The target is an acyl-CoA thioester hydrolase from Hyphomicrobiales, possibly a single domain of the full protein. Its binding site consists of an exposed β-strand edge and the helices and loops beside it.

Target sequence: MSTHRIPVRIYYEDTDFSGNVYHAAYLKFFERGRTELLRDLGVHHVELAEQGVAFAVRSMEIEFLAAARIDDLLTVTTEVADTGGVRLVLDQTILRDDKVITSARVTVVAIKMSGGPARLPAHLRARLVPGA

The starting design, a 71-residue minibinder: MRYRFFASSGFRHRVRIEIEVEPLDGDDDDDDGFPRYRVRIKFKYYDDDDTADVSRAGQQLAAELVSLALR

Structure prediction before any mutation:
């Protein structure tokens, strides 16, 4: 499965008074990347919620490596690093051209909206297993 | 450094957010004086009917706390 990519343009709303992208903004960009990966795999948050299932973030490990600034055009990449019955581990990067600005490893879990774990949707699991 | 936060949404929705910030070693070839950090965030949800909403609020709060910690 190839690396998923979305573009993100930096606007003033994303920056602090120093002109650098605010650290919190990078987490939002990562979330957009995950959402669009799932959308491309046929998993839409609204439709999943209609089935009583949602994703929750269990953990993130993030490295802040360089700054981005107003008008930069960044790329958010997302790759599936590991999957389980209820768990999805995603490796994400934010690039300016070929330079890594920020990277993350994010663990999300599928949950029942009534409480407790839920299995990942079968069609998602089929698309994420190598060789499937 | 390690920070621990508890957040509540009304009386029913709680998440524990643990944030660990670690400076990255600066003796690689990119020694340009830019401070680099590794941040680990762990969320603990209390098992109730609104975990999805709590996860979204917790992620927003965690993002703001990270920015504050690295200011």
């Amino acid at each position: 499965m190839s690396t998923h990519r979305i573009p993100v343009r930096i606007y003033y709303e994303d920056t602090d008074f120093s002109g650098n992208v605010y650290h919190a903004a990078y987490l939002k960009f990562f979330e957009r990347g995950r959402t669009e990966l799932l959308r491309d795999l046929g998993v839409h948050h609204v439709e999943l919620a209609e089935q009583g299932v949602a994703f929750a973030v269990r953990s993130m490990e993030i490295e802040f490596l360089a700054a981005a600034r107003i008008d930069d055009l960044l790329t958010v990449t997302t790759e599936v690093a590991d999957t389980g019955g209820v768990r999805l581990v995603l490796d994400q990067t934010i690039l300016r051209d070929d330079k890594v600005i920020t990277s993350a490893r994010v663990t999300v879990v599928a949950i029942k909206m009534s409480g407790g774990p839920a299995r990942l949707p079968a069609h998602l699991r089929a698309r994420l297993v190598p060789g499937a | 450094m390690r920070y621990r936060f508890f957040a509540s949404s009304g009386f029913r929705h709680r998440v524990r957010i643990e944030i660990e910030v670690e400076p990255l070693d600066g003796d690689d070839d990119d020694d340009d004086g830019f401070p680099r950090y590794r941040v680990r965030i762990k969320f603990k949800y209390y098992d109730d009917d609104d975990t999805a909403d709590v996860s979204r609020a917790g992620q927003q709060l965690a993002a703001e706390l990270v920015s504050l910690a690295l200011r």

The binder's third strand pairs with the target's edge: binder Y37, V39, I41 and F43 form backbone hydrogen bonds with target F64, I62, M60 and R58, respectively. A loop then leads into the binder's helix, which runs from target I111, past A56 and V57, to Y22, H23 and A24.

All structures and effects on binding described here come from computational prediction, not measurement. Each mutant is made from and compared with the reference, the best design so far, which at first is the starting design. Edits always refer to the binder.

## Mutant 1

In the binder's loop, Y45 lies against target A56 and V57 and hydrogen-bonds to the V57 backbone, while binder D48 grazes target M113, S114 and G115. What does Y45L+D48Y do?

Result: Predicted binding is greatly reduced. L45 has no stable contact and Y48 only brushes target S114, although binder A52 now meets target M113. Losing the tyrosine's reach and hydroxyl at position 45 is the likely cause, but the two edits are not tested separately.

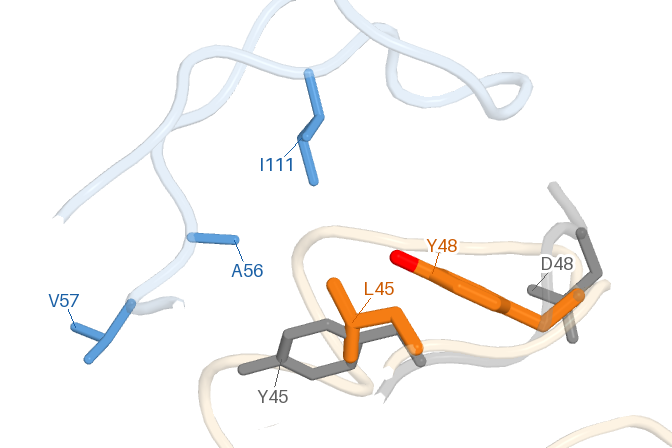
Y45L+D48Y near target A56, V57 and I111, with old side chains in gray, new ones in orange and target residues in blue. Dashes in these pictures mark polar contacts in a single prediction; the text counts only contacts that most of the models share.

## Mutant 2

Binder Y37 pairs with target F64 through the backbone. How does the larger ring of Y37W fare?

Result: The mutant scores above the reference, and Y37W is carried forward. W37 makes the same backbone bond and adds no steady contact, so the contacts do not explain the gain.

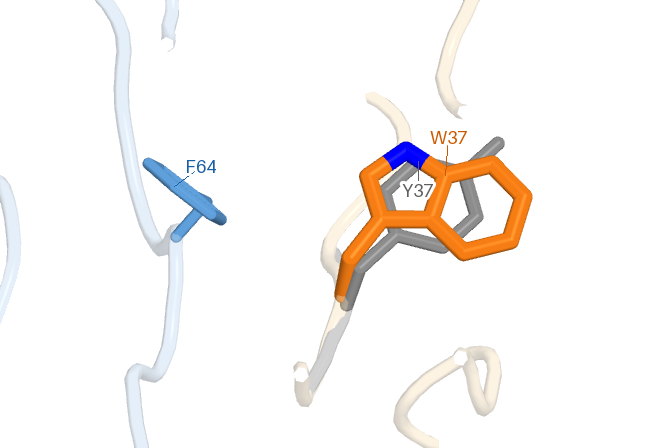
Y37W beside target F64.

## Mutant 3

Binder S9, in the first strand, has no lasting contact with the target, while T51, in the binder's helix, rests on target I111. What follows from S9A+T51N?

Result: Predicted binding is reduced. A9 stays out of contact, and N51 lies against target M113 instead of I111. The more polar asparagine may suit this hydrophobic patch less well, though S9A could also contribute.

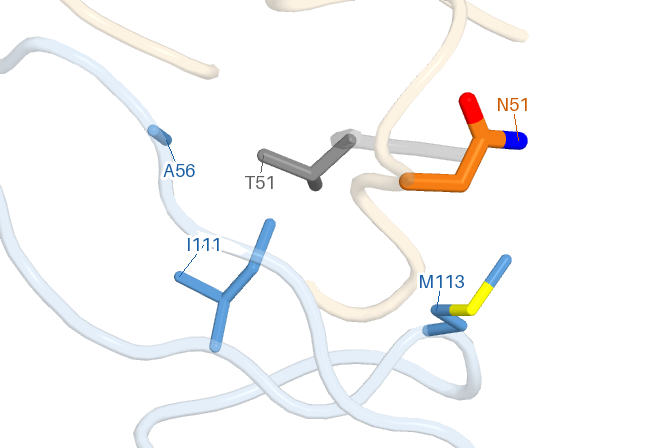
T51N with target A56, I111 and M113.

## Mutant 4

Binder F34 sits in a loop, against target L65, A66 and A67. Does adding a hydroxyl with F34Y matter?

Result: Predicted binding is essentially unchanged, and F34 stays. Tyrosine covers the same residues, which suggests that the shared ring does the work.

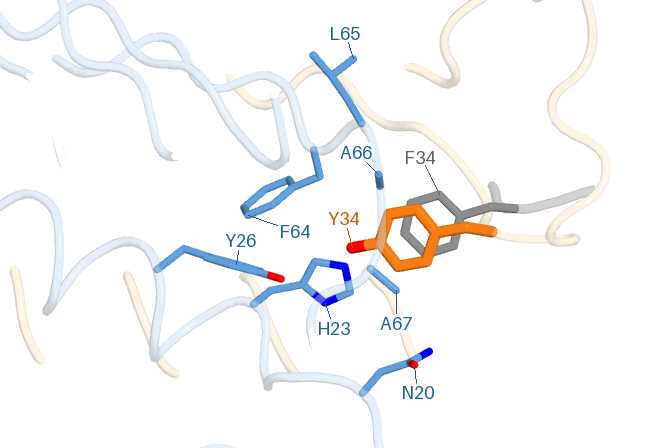
F34Y among target H23, F64, L65, A66 and A67.

## Mutant 5

On the binder's pairing strand, R40 forms a salt bridge with target E61; on its helix, A63 sits against target A24 and L27. What is the effect of R40V+A63P?

Result: This pair scores below the reference. V40 still touches target E61 but cannot pair with its charge. P63 adds contact with target K28, which also gains a salt bridge to binder E64, but the hydrogen bonds from binder S55 to target V57 and from binder Q59 to target R34 disappear. The lost charge, a helix strained by proline, or both may be responsible.

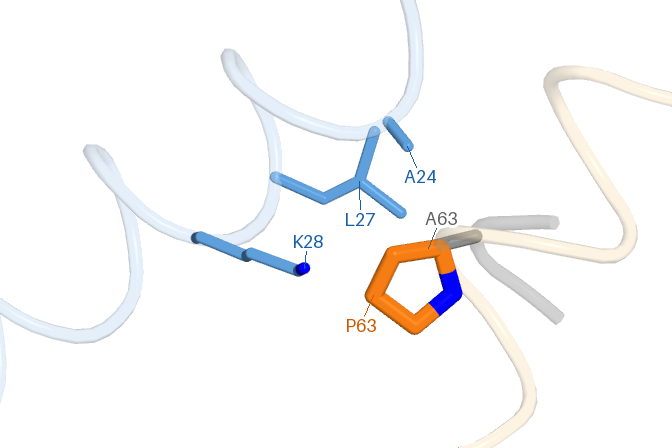
A63P facing target A24, L27 and K28.

## Mutant 6

Binder F34 covers target L65, A66 and A67, and K42, on the binder's pairing strand, only skims target R58 and S59. How does F34Y+K42R compare?

Result: It scores about level with the reference, and neither edit is kept. Both new residues repeat the old contacts, as might be expected when ring and charge are preserved.

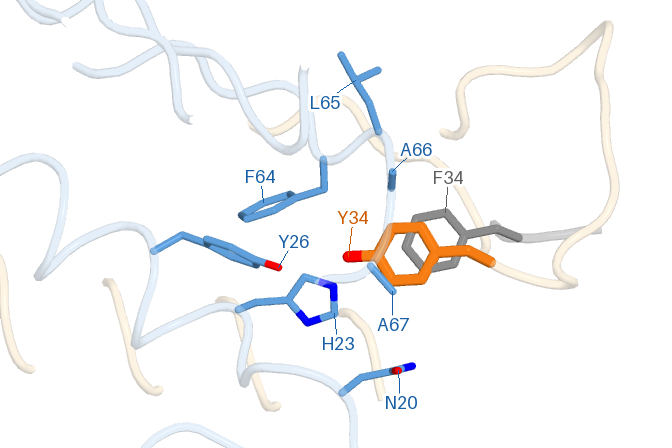
F34Y with target L65, A66, A67 and nearby residues.

## Mutant 7

Binder D50, in the loop just before the helix, makes only glancing contact with target M113. What happens with the hydrophobic replacement D50L?

Result: Predicted binding is about the same, so D50 remains. L50 settles onto target A56 and I111, but binder Y45 loses the former and binder T51 the latter. The leucine seems to take over existing packing without adding to it.

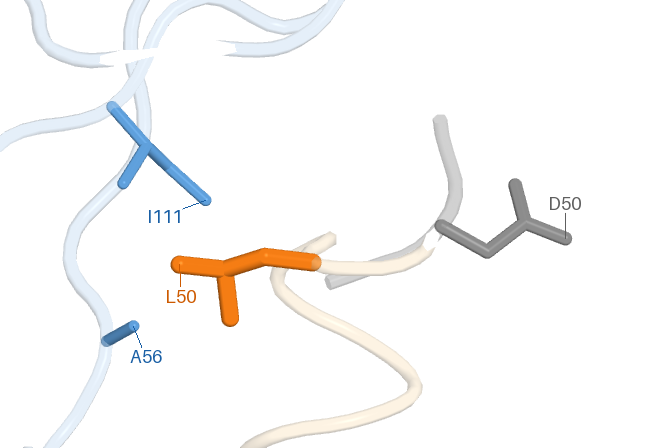
D50L near target A56 and I111, with the old binder overlaid on the new pose.

## Mutant 8

Binder F11 lies in a loop with no stable target contact. Binder Q59, in the helix, hydrogen-bonds to target R34 and touches target V57. What does F11P+Q59M do?

Result: Predicted binding is improved, and both edits join Y37W in the reference. M59 gives up the hydrogen bond and lies against target V57 and M60, while P11 remains off the interface. A flexible, nonpolar side chain plausibly suits those hydrophobic neighbours, but no mutant separates this from proline's effect on the loop.

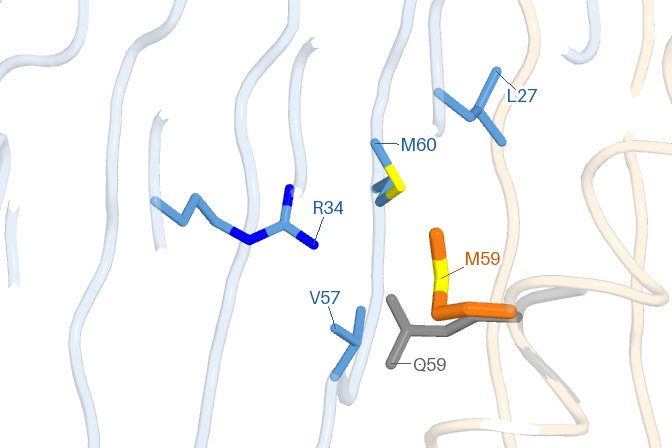
Q59M among target L27, R34, V57 and M60.

## Mutant 9

Binder K42 still only brushes target R58 and S59. What does K42R do by itself?

Result: Predicted binding is effectively unchanged, and the lysine stays. Arginine is just as loosely engaged, so its broader charged group apparently finds no useful partner.

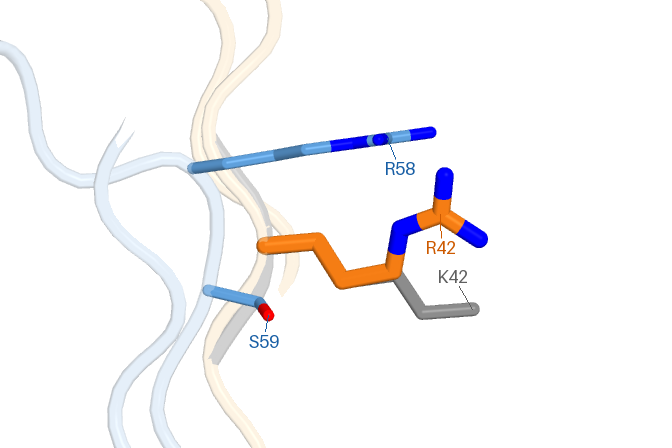
K42R beside target R58 and S59.

## Mutant 10

Binder P35, in a loop, grazes target F64, as binder K42 does target R58 and S59. How does P35V+K42A fare?

Result: The mutant scores roughly even with the reference and is not adopted. V35 has no steady contact, A42 remains marginal, and binder W37 now leans on target F64. Together with K42R, this suggests that position 42 needs neither length nor charge.

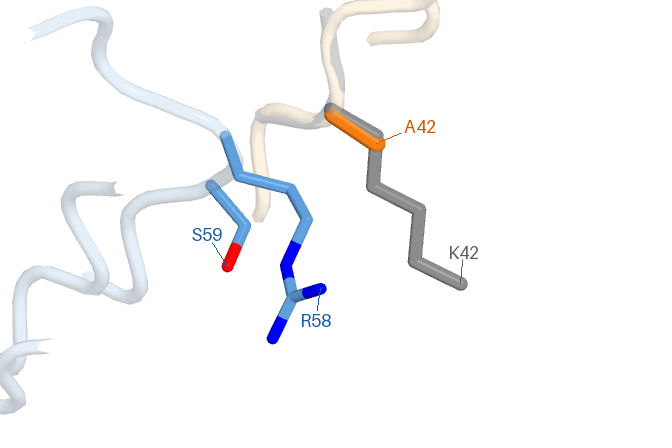
K42A beside target R58 and S59.

## Mutant 11

Late in the binder's helix, S67 hydrogen-bonds to the backbone of target H23 and A24. What comes of S67N?

Result: Predicted binding is about unchanged, so serine is retained. N67 preserves the bonding and also rests against target Y22 and A24. Either small polar residue appears able to serve this stretch of backbone.

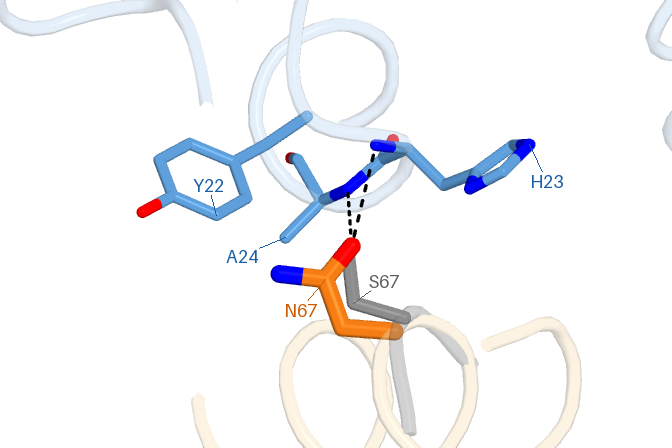
S67N with target Y22, H23 and A24.

## Mutant 12

Binder F34 lies on target L65, A66 and A67, and binder D50 has no stable contact in the current reference. What happens with F34Y+D50L?

Result: The combination scores below the reference, although each edit alone is neutral on an earlier one. Y34 keeps the ring's contacts. L50 again takes target A56 and I111 from binder Y45 and T51, and this time Y45 also loses its packing against target V57. That further loss may explain the drop, and it cautions against assuming that neutral edits stay neutral in a new setting.

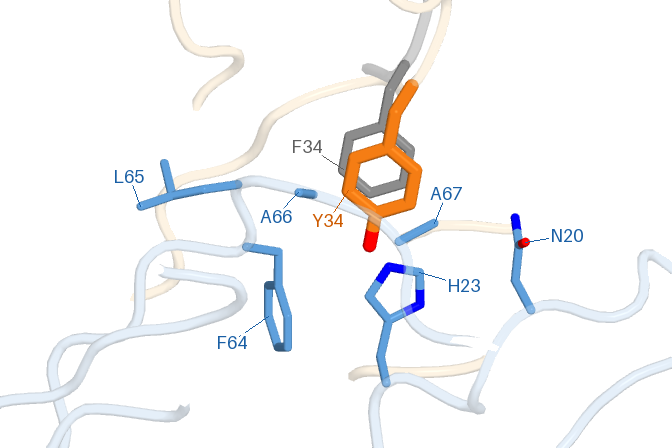
F34Y near target N20, H23 and F64 through A67.

## Mutant 13

Binder A52, near the start of the helix, lightly touches target A54 and I111. What is the effect of A52P?

Result: Predicted binding is reduced despite new contacts. P52 presses against target A54, I111 and M113, and binder D50 gains a salt bridge to target R58 and a hydrogen bond to the target G116 backbone. However, binder Y45 trades its packing against target A56 and V57 for R58, and binder T51 leaves target I111. The original arrangement is probably worth more than its replacement.

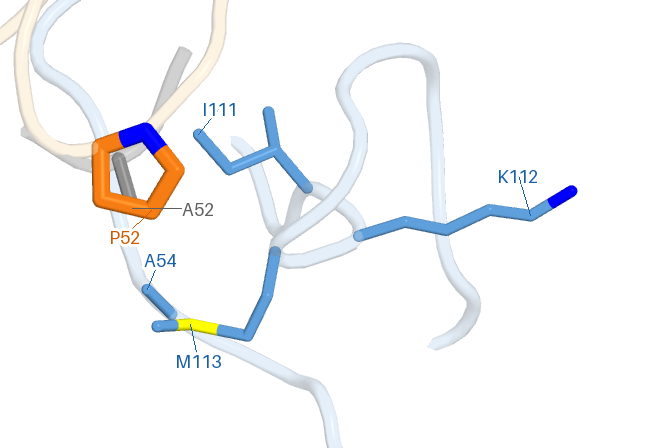
A52P with target A54, I111, K112 and M113.

## Mutant 14

The same binder alanine, at the fringe of target A54 and I111, loses its methyl group in A52G. How does this compare?

Result: The mutant scores below the reference. G52 only skims target A54, I111 and M113, while target V57 loses both the packing of binder Y45 and the hydrogen bond from binder S55. Glycine may loosen the helix start. With proline also unfavorable, alanine seems to help hold its neighbours in position.

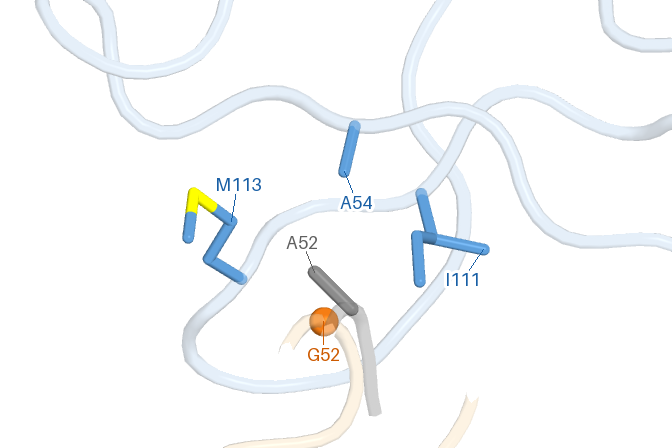
A52G with target A54, I111 and M113.

## Mutant 15

Binder D50 has no steady partner on the target, whereas binder S55, in the helix, touches target A56 and hydrogen-bonds to the V57 backbone. What does D50L+S55N do?

Result: It scores far below the reference. N55 keeps the serine's contacts and L50 occupies target A56 and I111, but binder Y45 loses both its packing and its hydrogen bond at target A56 and V57. The two new side chains may together crowd out the tyrosine; S55N is not tested alone.

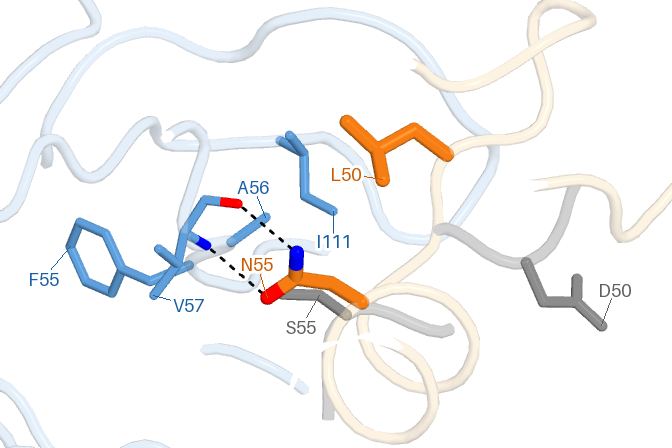
D50L+S55N against target F55, A56, V57 and I111.

## Mutant 16

Binder V39 pairs with the backbone of target I62 and rests against target F64. What follows from V39Y?

Result: Predicted binding is sharply reduced. Y39 retains both local contacts, yet farther along the interface, target V57 loses the packing of binder Y45 and the hydrogen bond from binder S55. The bulky ring may shift how the whole binder sits.

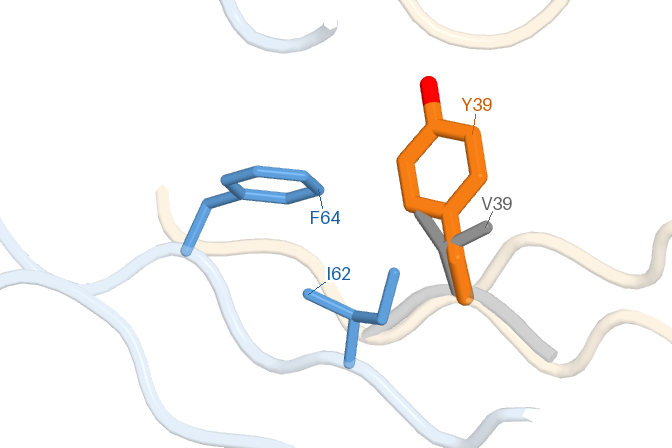
V39Y beside target I62 and F64.

## Mutant 17

Binder I41 pairs through its backbone with target M60. Does shortening it with I41V matter?

Result: Predicted binding is practically unchanged, and I41 stays. Valine keeps the backbone bond and, being similarly β-branched, probably supports the strand as well as isoleucine does.

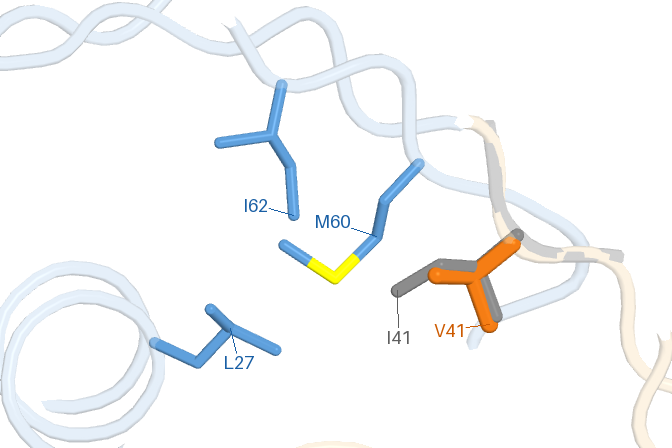
I41V with target L27, M60 and I62.

## The final design

The best design is mutant 8, which carries F11P+Y37W+Q59M. It scores above the starting design, and its interface is predicted with confidence.

Final sequence: MRYRFFASSGPRHRVRIEIEVEPLDGDDDDDDGFPRWRVRIKFKYYDDDDTADVSRAGMQLAAELVSLALR

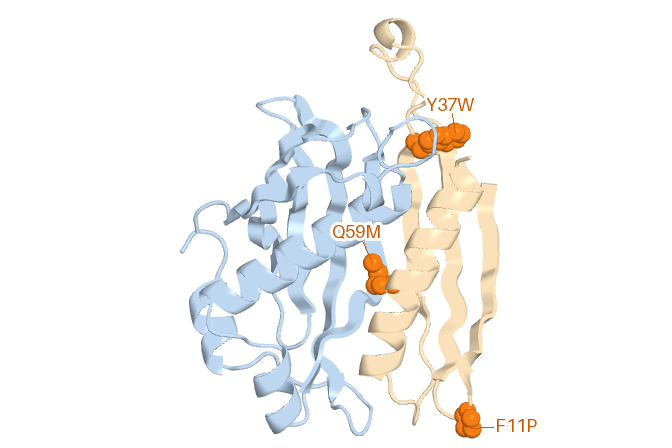
The final complex, with the target in pale blue, the binder in pale orange and the side chains changed from the start as orange spheres.

## What this target wants

The predictions favor a binder strand paired with the target's edge from R58 to F64, through binder positions 37, 39, 41 and 43. Tryptophan is preferred to tyrosine at 37, valine is strongly preferred to tyrosine at 39, and isoleucine or valine serves at 41. Binder R38 and R40 supply positive charge opposite target E61 and E63, while binder position 42 appears tolerant. Either phenylalanine or tyrosine at binder position 34 covers the target loop from L65 to A67.

Along the binder's helix, the favored design has methionine at 59 against target V57 and M60, though its predicted benefit is seen only together with F11P. It keeps alanine at binder positions 52 and 63, threonine at 51 against target I111, and a small polar residue at 67 for the backbone of target H23 and A24.

The most consistent pattern centres on target V57, where binder Y45 packs and both Y45 and the small S55 hydrogen-bond to the backbone. Every mutant that loses this tyrosine's packing against V57 has reduced predicted binding, even when it gains contacts elsewhere. The predictions therefore favor keeping Y45 and avoiding binder changes that seem to unseat it: a bulky ring at 39, proline or glycine at 52, or leucine at 50 combined with a larger residue at 55.